# Editing a nanobody against a Kitasatospora PqqD family chaperone

The target was a lasso peptide biosynthesis PqqD family chaperone from an unclassified Kitasatospora.

Target sequence: MTPRVVPHVTLVRESEAAVLLDKKSGKYFRLNRLGADVFELLSAGQSPEEITETLRKRFPAARERIPEDVLRLVEQLRAARIVVDR

Starting nanobody, numbered sequentially along its chain: QVQLQESGGGTVQPGGSLKLSCSAAPESFKKFNHMGWFRQAPGQEREFVAGIDASGLLTYYADSVKGRFTISRDNAMNAVYLQMNSVKAEDTAVYYCAATRSRRPSRRAEDWAYWGQGTQVTVSS

Predicted structure:
Amino acid sequence: MTPRVVPHVTLVRESEAAVLLDKKSGKYFRLNRLGADVFELLSAGQSPEEITETLRKRFPAARERIPEDVLRLVEQLRAARIVVDR
Amino acid sequence: QVQLQESGGGTVQPGGSLKLSCSAAPESFKKFNHMGWFRQAPGQEREFVAGIDASGLLTYYADSVKGRFTISRDNAMNAVYLQMNSVKAEDTAVYYCAATRSRRPSRRAEDWAYWGQGTQVTVSS
């Protein structure tokens, strides 16, 4: 049961941040650097647990907060219908 | 009961900048999954401006303010902020802080359960 990004939402990087565009609704969301990295790892097929470990290595100064931030963001993306479970 | 407290409103010149703040008691702030700003000009319906999720990682904006306004969140201060840059006469309105415990982001006023009293922003020469 791995969350995955729906096909009608695309990510465009803007420097460190990113914009998510929902092609069906025309609505957009912005993600900061950490959020953009989470989204890209989800798109690459990583589970939240794998994403957490990847980002803890990438951002060691933030390693304590990363598990909660990843879980919260995935839940927000699920509530926004950007992410679904398979 | 739940009290959202706005501040920072005032008069600003076209092209200028202003920063609005909204705070809540820590026990209430922790439970909000989204906070944001709406605005209302006289004779108009309340219009969505900007929203931010509990993590601070996800933000969203009305098209009319995209690129000019930035919402941010400081969980240590139990506050959200709206940085308004390149303001226009059309930005003149009462700005309301809003919050919801729902995890679903929304741009619709009826989906937001908690509201501040509003703070006036006036853009004039």
């Amino acid at each position: 049961m791995t969350p995955r990004v729906v096909p009608h939402v695309t990510l465009v990087r803007e420097s460190e941040a990113a914009v998510l565009l929902d092609k069906k609704s025309g609505k957009y969301f912005r993600l900061n650097r950490l959020g953009a990295d989470v989204f890209e790892l989800l798109s690459a097929g990583q589970s939240p647990e794998e994403i957490t470990e990847t980002l803890r290595k990438r951002f060691p100064a933030a390693r304590e907060r990363i598990p909660e931030d990843v879980l919260r963001l995935v839940e927000q993306l699920r509530a926004a219908r950007i992410v679904v479970d398979r | 009961q739940v009290q959202l407290q706005e501040s920072g409103g005032g008069t600003v010149q076209p092209g200028g900048s202003l920063k609005l703040s909204c705070s809540a008691a820590p026990e209430s702030f922790k439970k909000f999954n989204h906070m944001g700003w709406f605005r209302q000009a006289p004779g108009q319906e309340r219009e969505f401006v900007a929203g931010i999720d509990a993590s601070g990682l996800l933000t969203y904006y009305a098209d009319s303010v995209k690129g000019r306004f930035t919402i941010s969140r400081d969980n240590a201060m139990n506050a959200v902020y709206l940085q308004m840059n390149s303001v226009k006469a059309e930005d003149t309105a009462v700005y309301y802080c809003a919050a919801t415990r729902s995890r679903r982001p929304s741009r619709r006023a009826e989906d937001w359960a908690y509201w501040g009293q509003g703070t006036q922003v006036t853009v004039s020469s």

All structures and binding effects described here were computed, not measured.

## Leu58→Thr

The starting nanobody served as the first template, the best design so far. It had no reliably modelled position on the target, so its CDR2 residue Leu58 had no assignable partners. Following Leu58→Thr, predicted binding was reduced. The mutant was just as hard to place, although threonine plainly offers less nonpolar surface than leucine.

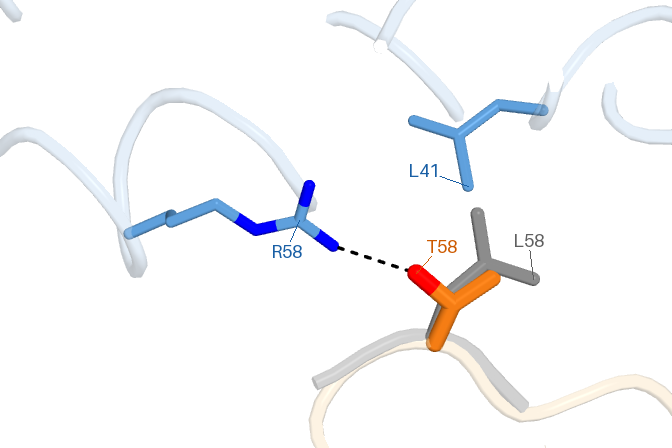
Leu58→Thr, with the old binder laid onto the new pose, showing the old side chain in gray, the new one in orange and target Leu41 and Arg58 in blue. Only one of the repeated predictions is pictured each time, with dashes for its possible hydrogen bonds; only those that persist from model to model count as bonds in the text.

## Arg104→Leu

The partners of Arg104, in the binder's CDR3, were likewise unknown. Arg104→Leu weakened predicted binding. The edit traded a positive charge for a hydrophobic group, but no dependable complex emerged to explain the loss.

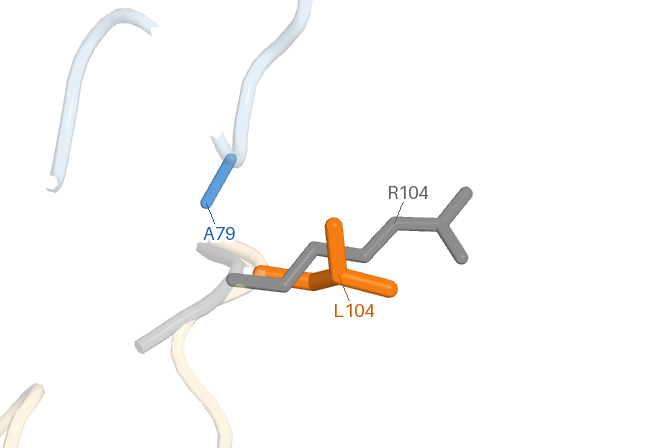
Arg104→Leu, shown with target Ala79.

## Leu58→Phe

This edit put an aromatic ring in place of binder Leu58, whose contacts were still undefined. The mutant was predicted to bind about as well as the template, which was kept. It did take up a definite position, with Phe58 against target Phe29, Leu31, Leu73, Gln76, Leu77 and Ile82. That largely hydrophobic patch, spanning strand and helix, would suit a nonpolar side chain.

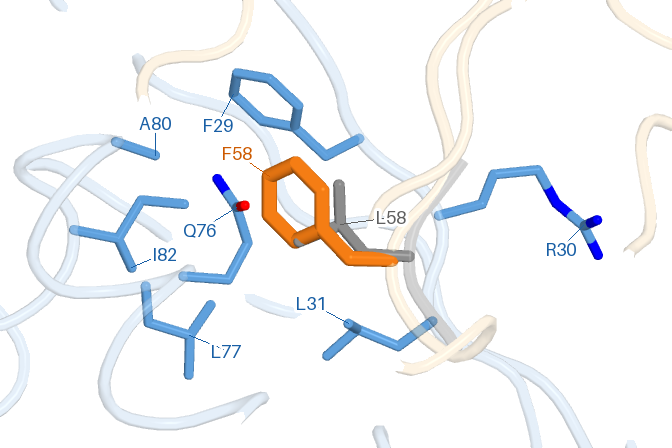
Leu58→Phe amid target Phe29, Leu31, Gln76, Leu77 and Ile82.

## Gly56→Asp/Tyr60→Arg/Arg104→Lys

Two CDR2 edits introduced charges, and a CDR3 edit swapped one basic residue for another, all at sites without known contacts. Together they probably impaired binding, according to the prediction. The mutant's placement was uncertain, and no single edit could be blamed.

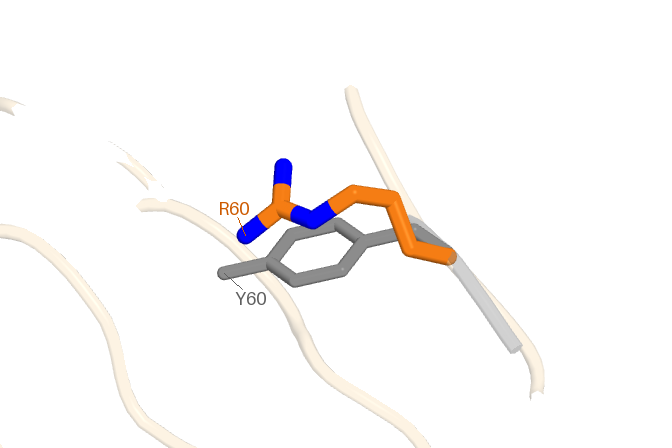
Tyr60→Arg, with the old binder laid onto the new pose and no target residue near enough to draw.

## Asp53→Tyr

Binder Asp53, a small acidic CDR2 residue with no established partner, became a large aromatic one. Predicted binding strength seemed lower than for the template. Added bulk or lost charge could have mattered, but the complex remained unresolved.

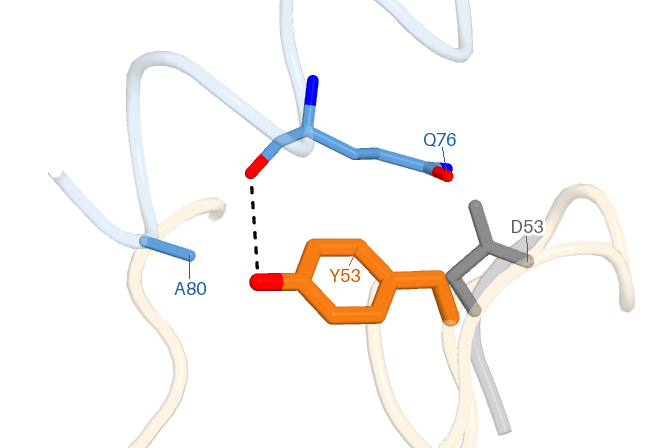
Asp53→Tyr, shown with target Gln76 and Ala80.

## Asp53→Gln

The same aspartate was next replaced by a neutral polar residue. Following Asp53→Gln, modelled binding was reduced, again without a trustworthy structure. Both replacements were longer and uncharged, suggesting that the position favored shortness, negative charge or both.

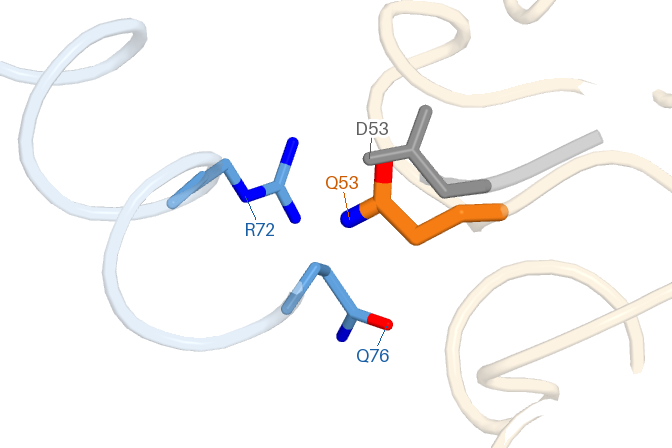
Asp53→Gln, shown with target Arg72 and Gln76.

## Tyr60→His

Binder Tyr60 in CDR2 also had no defined contacts yet. Tyr60→His was predicted to weaken binding. Histidine's smaller, more polar ring may have offered less packing surface, though no reliable arrangement was available to check this.

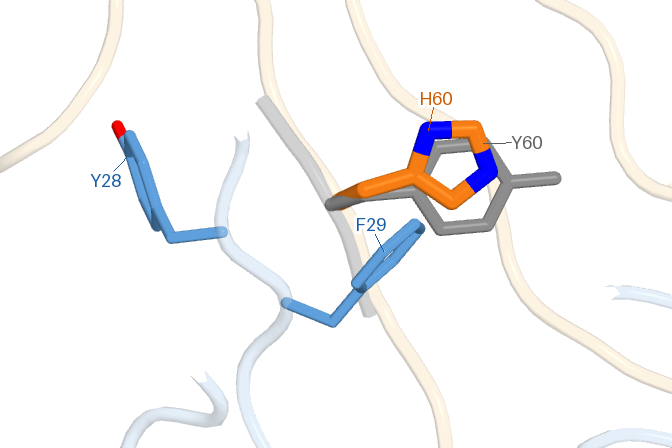
Tyr60→His, shown with target Tyr28 and Phe29.

## Leu58→Asp

Here a negative charge replaced binder Leu58, still unplaced in the template. This mutant was expected to bind the target worse, and it found no clear position. If residue 58 faced the hydrophobic patch seen with phenylalanine, burying a carboxylate there would have been costly.

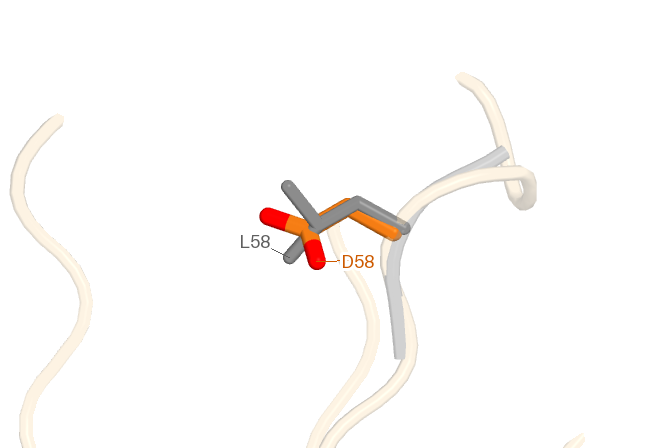
Leu58→Asp, with the old binder laid onto the new pose and no target residue within drawing range.

## Ser55→Gly

This edit removed the side chain of binder Ser55, another CDR2 residue without assigned partners. The prediction was that Ser55→Gly probably improved binding greatly, and the mutant became the template. The nanobody now had a well-defined position, in which the Gly55 backbone hydrogen-bonded to Arg65 in a target helix. Glycine tolerates backbone angles that strain other residues, so it may have let the loop turn closer to the target.

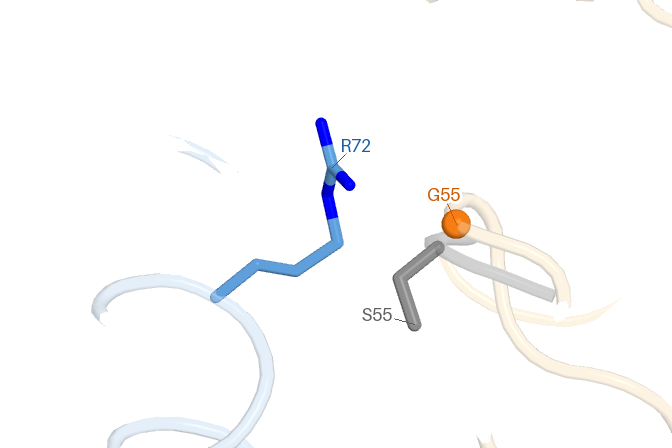
Ser55→Gly, shown with target Arg72.

## Asn33→Gln/Arg101→Ser/Arg103→Phe

In the new template, Asn33 of CDR1 grazed target Gln76. In CDR3, Arg101 made no lasting contact, while Arg103 brushed target Glu75, Gln76 and Ala79. Predicted binding for the triple mutant seemed far lower than for the template, and its placement became uncertain. Removing two positive charges may have hurt, but the edits could not be separated here.

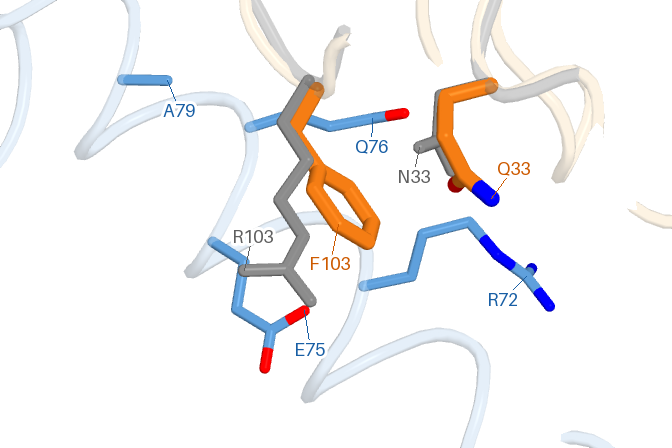
Asn33→Gln and Arg103→Phe, with the mutant laid onto the earlier pose beside target Arg72, Glu75, Gln76 and Ala79.

## Arg103→Phe

This mutant changed only binder Arg103, with its light contacts to target Glu75, Gln76 and Ala79. Following Arg103→Phe, predicted binding was reduced. The ring packed against target Glu75 and Gln76, but it could not complement the glutamate's charge, which may explain the loss. The drop was smaller than in the triple mutant, implying that at least one of the other edits had contributed there.

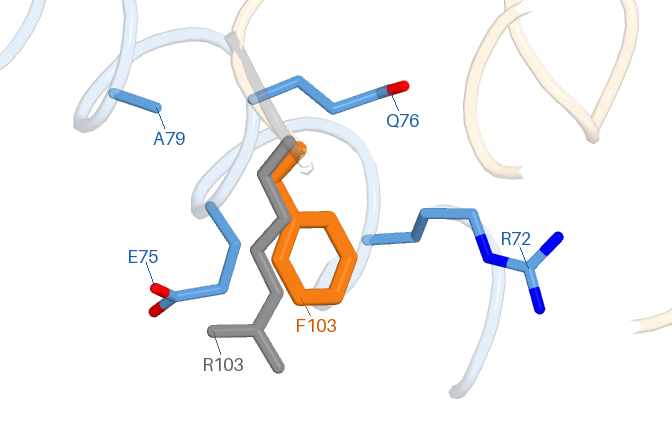
Arg103→Phe beside target Arg72, Glu75, Gln76 and Ala79.

## Arg103→Ile

The same arginine, at the edge of the target's helix, became a branched aliphatic residue. Arg103→Ile sharply weakened computed binding, and the complex lost its definition. Isoleucine lacked both arginine's charge and phenylalanine's broad face, so it probably had little to offer this polar surface.

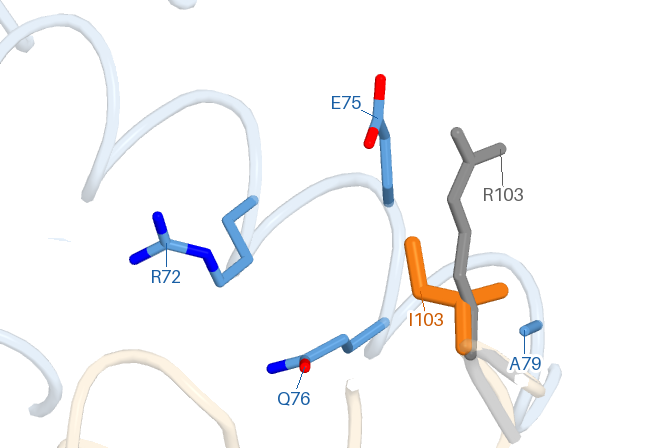
Arg103→Ile, with the mutant laid onto the earlier pose near target Arg72, Glu75, Gln76 and Ala79.

## Asn33→Gln/Arg104→Lys/Arg108→Thr

Binder Asn33 lightly touched target Gln76, Arg104 rested against target Ala79, and Arg108 in CDR3 had no consistent partner. This mutant was predicted to bind better, and all three edits were carried forward. Gln33 grazed target Arg72 as well as Gln76, Lys104 only brushed target Ala79, and Thr108 remained free. These small shifts did not explain the gain. Asn33→Gln and Arg104→Lys had each appeared in a losing combination, a reminder that a group's result says little about its members.

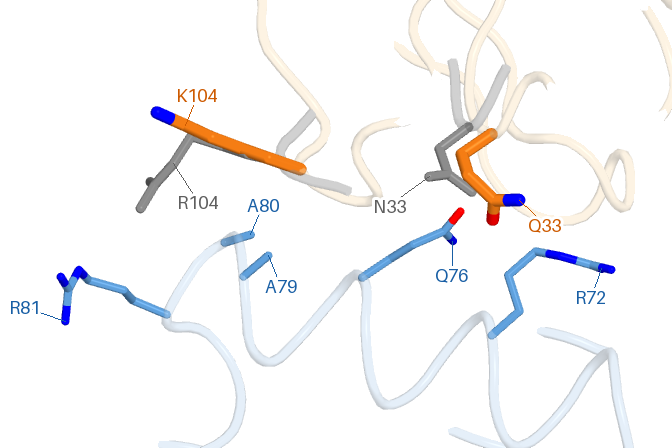
Asn33→Gln and Arg104→Lys, shown with target Arg72, Gln76, Ala79, Ala80 and Arg81.

## Thr59→Ile/Arg103→Glu/Arg107→Ser

Thr59 in the template's CDR2 shared a backbone hydrogen bond with Arg30 of a target strand. In CDR3, Arg103 now formed a salt bridge with target Glu75, and Arg107 hydrogen-bonded to the backbone of target Tyr28. By prediction, the three edits probably impaired binding severely. No credible complex remained. Glu103 could have repelled target Glu75, and Ser107 was probably too short to keep arginine's bond, but their shares of the loss were unknown.

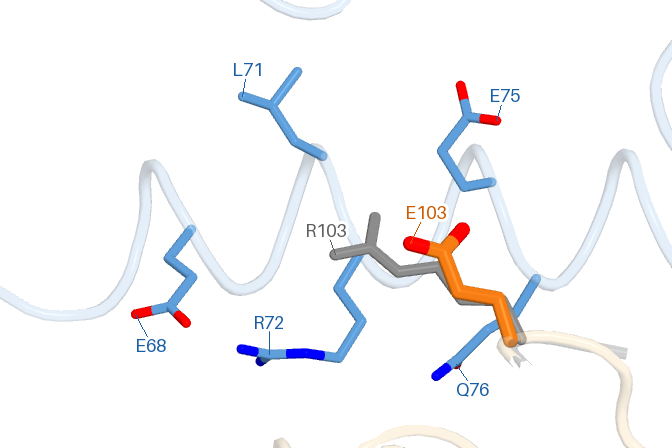
Arg103→Glu, shown with target Glu68, Leu71, Arg72, Glu75 and Gln76.

## His34→Leu

His34 in the binder's CDR1 made only glancing contact with target Gln76. Predicted binding strength for His34→Leu seemed higher than for the template, and the mutant took over that role. Leu34 itself had no steady target contact. Elsewhere, binder Leu58 gained packing against target Leu73, while binder Tyr61 lost its packing against target Arg30. The benefit was probably indirect, perhaps through a slight reseating of CDR2.

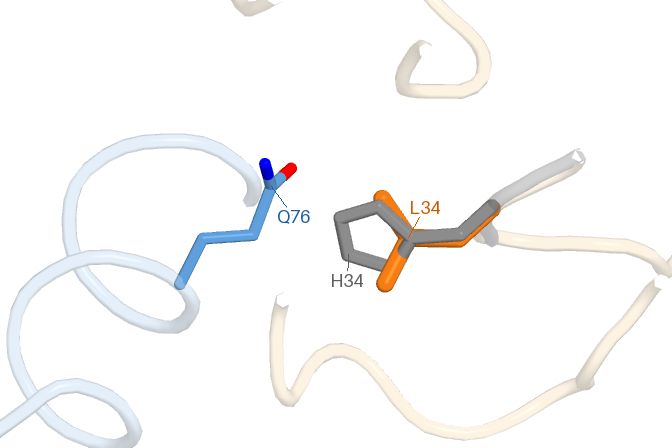
His34→Leu, shown with target Gln76.

## Leu58→Gln

Binder Leu58 now nestled against target Phe29, Leu31 and Leu73. Following Leu58→Gln, predicted binding was greatly reduced, and the nanobody could no longer be placed reliably. Glutamine is similar in size, but its amide would find few hydrogen-bond partners among those side chains. This fitted the earlier losses with threonine and aspartate.

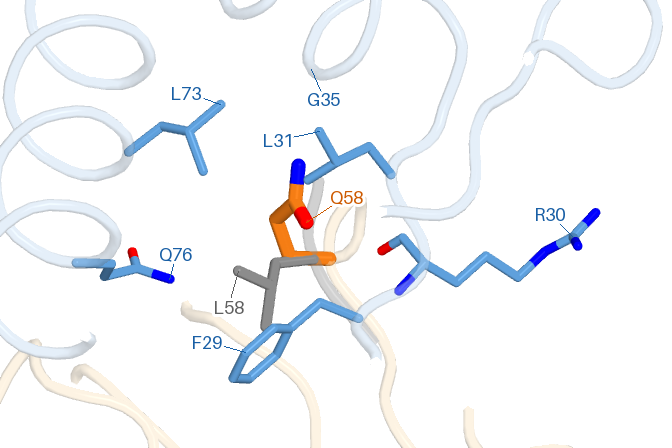
Leu58→Gln, with the mutant laid onto the earlier pose among target Phe29, Leu31, Leu73 and Gln76.

## Leu57→Tyr

Leu57 in the binder's CDR2 shared a backbone hydrogen bond with target Asn32 and packed against target Asn32, Leu34, Gly35 and Asp69. Leu57→Tyr weakened modelled binding. Tyrosine kept the backbone bond, hydrogen-bonded to target Asp69, and exchanged the Gly35 contact for target Arg72 and Leu73.

Binder Tyr61 regained target Arg30, and binder Arg103 made a backbone hydrogen bond with target Gln76. However, binder Ala54, Gly55 and Leu58 lost their links to target Arg72, Arg65 and Leu73, respectively, and binder Lys104 approached the like-charged target Arg81. The larger ring probably displaced CDR2, costing more than the new contacts returned.

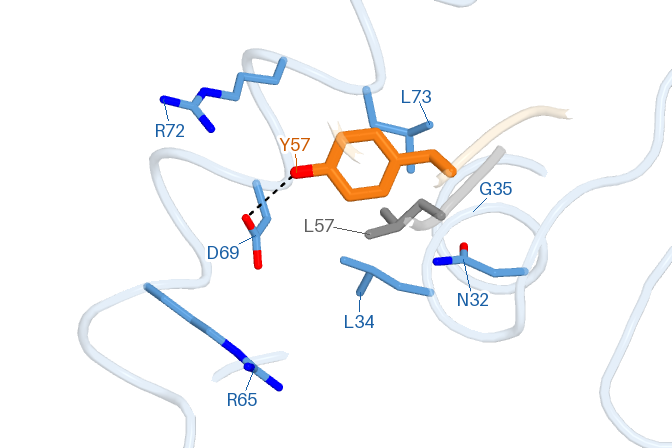
Leu57→Tyr among target Asn32, Leu34, Gly35, Arg65, Asp69, Arg72 and Leu73.

## Leu58→Tyr

This edit placed a phenol where binder Leu58 met target Phe29, Leu31 and Leu73. The mutant was expected to bind far worse, and it had no dependable position. Phenylalanine had been tolerated, so the hydroxyl was a plausible culprit, although that comparison came from an earlier template and ring size could also have mattered here.

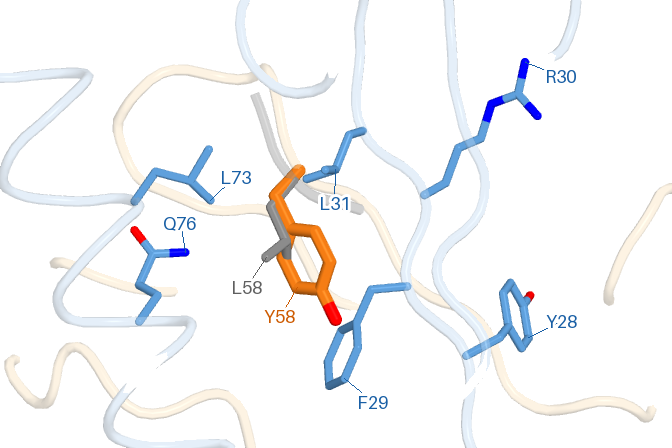
Leu58→Tyr, with the mutant laid onto the earlier pose near target Tyr28, Phe29, Leu31, Leu73 and Gln76.

## Leu57→Gln

Binder Leu57, lying against target Asn32, Leu34, Gly35 and Asp69, was exchanged for a flexible polar residue. In the prediction, Leu57→Gln probably impaired binding heavily. Gln57 held no steady contact, binder Gly55 lost its bond to target Arg65, and binder Arg103 left the vicinity of target Arg72. Together with the tyrosine result, this suggested that the site needed a compact hydrophobic side chain.

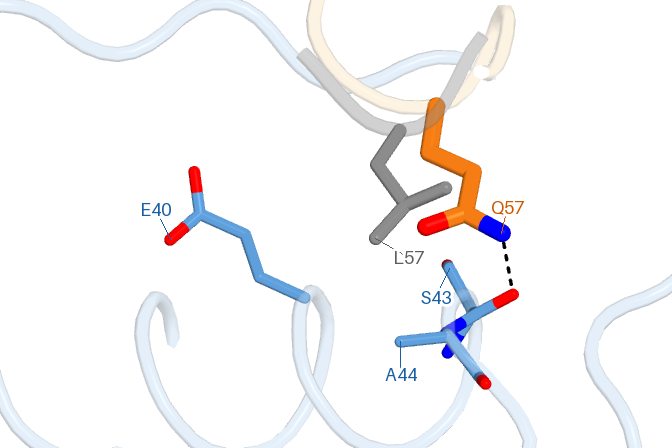
Leu57→Gln, with the old binder laid onto the new pose, shown with target Glu40, Ser43 and Ala44.

## The resulting design and what the target favors

The best design carried Asn33→Gln/His34→Leu/Ser55→Gly/Arg104→Lys/Arg108→Thr. It was predicted to bind far better than the starting nanobody, through a confidently modelled interface.

Final sequence: QVQLQESGGGTVQPGGSLKLSCSAAPESFKKFQLMGWFRQAPGQEREFVAGIDAGGLLTYYADSVKGRFTISRDNAMNAVYLQMNSVKAEDTAVYYCAATRSRKPSRTAEDWAYWGQGTQVTVSS

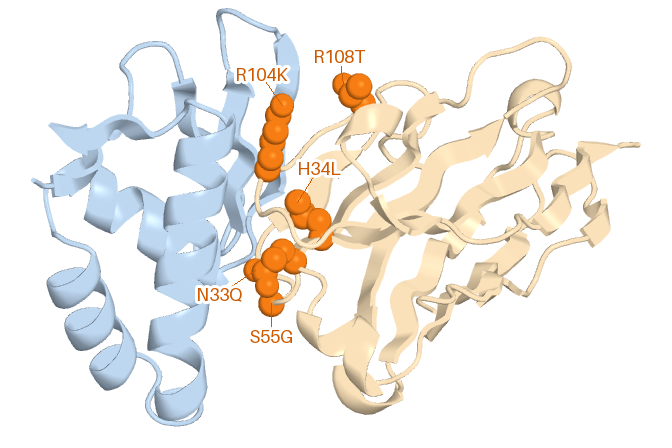
The whole final complex, with the target in pale blue, the binder in pale orange and side chains differing from the start as orange spheres.

The predictions favored an interface built around CDR2. The backbones of binder Leu57, Thr59 and framework Tyr61 hydrogen-bonded to target Asn32, Arg30 and Tyr28, respectively. Binder Tyr60 packed on target Phe29, Lys66 on target Tyr28, Asp53 on target Gln76 and Ala54 on target Arg72. From CDR3, Lys104 met target Ala79, Pro105 covered target Phe29, Gln76 and Ala80, and Arg107 lay along target Lys27 while bonding to the target's Tyr28 backbone.

For side chains, the predictions favored glycine at binder position 55, leucine at 57, and a purely nonpolar residue at 58 to meet target Phe29, Leu31 and Leu73. Leucine was preferred to histidine at 34, apparently indirectly. Aspartate at 53, tyrosine at 60 and arginine at 103 outperformed their tested replacements, even though Arg103 ended up against the like-charged target Arg72. The changes to avoid, on these predictions, were polar groups at 57 or 58, extra bulk at 53 or 57, and hydrophobic replacements for the basic CDR3 residues at 103 and 104.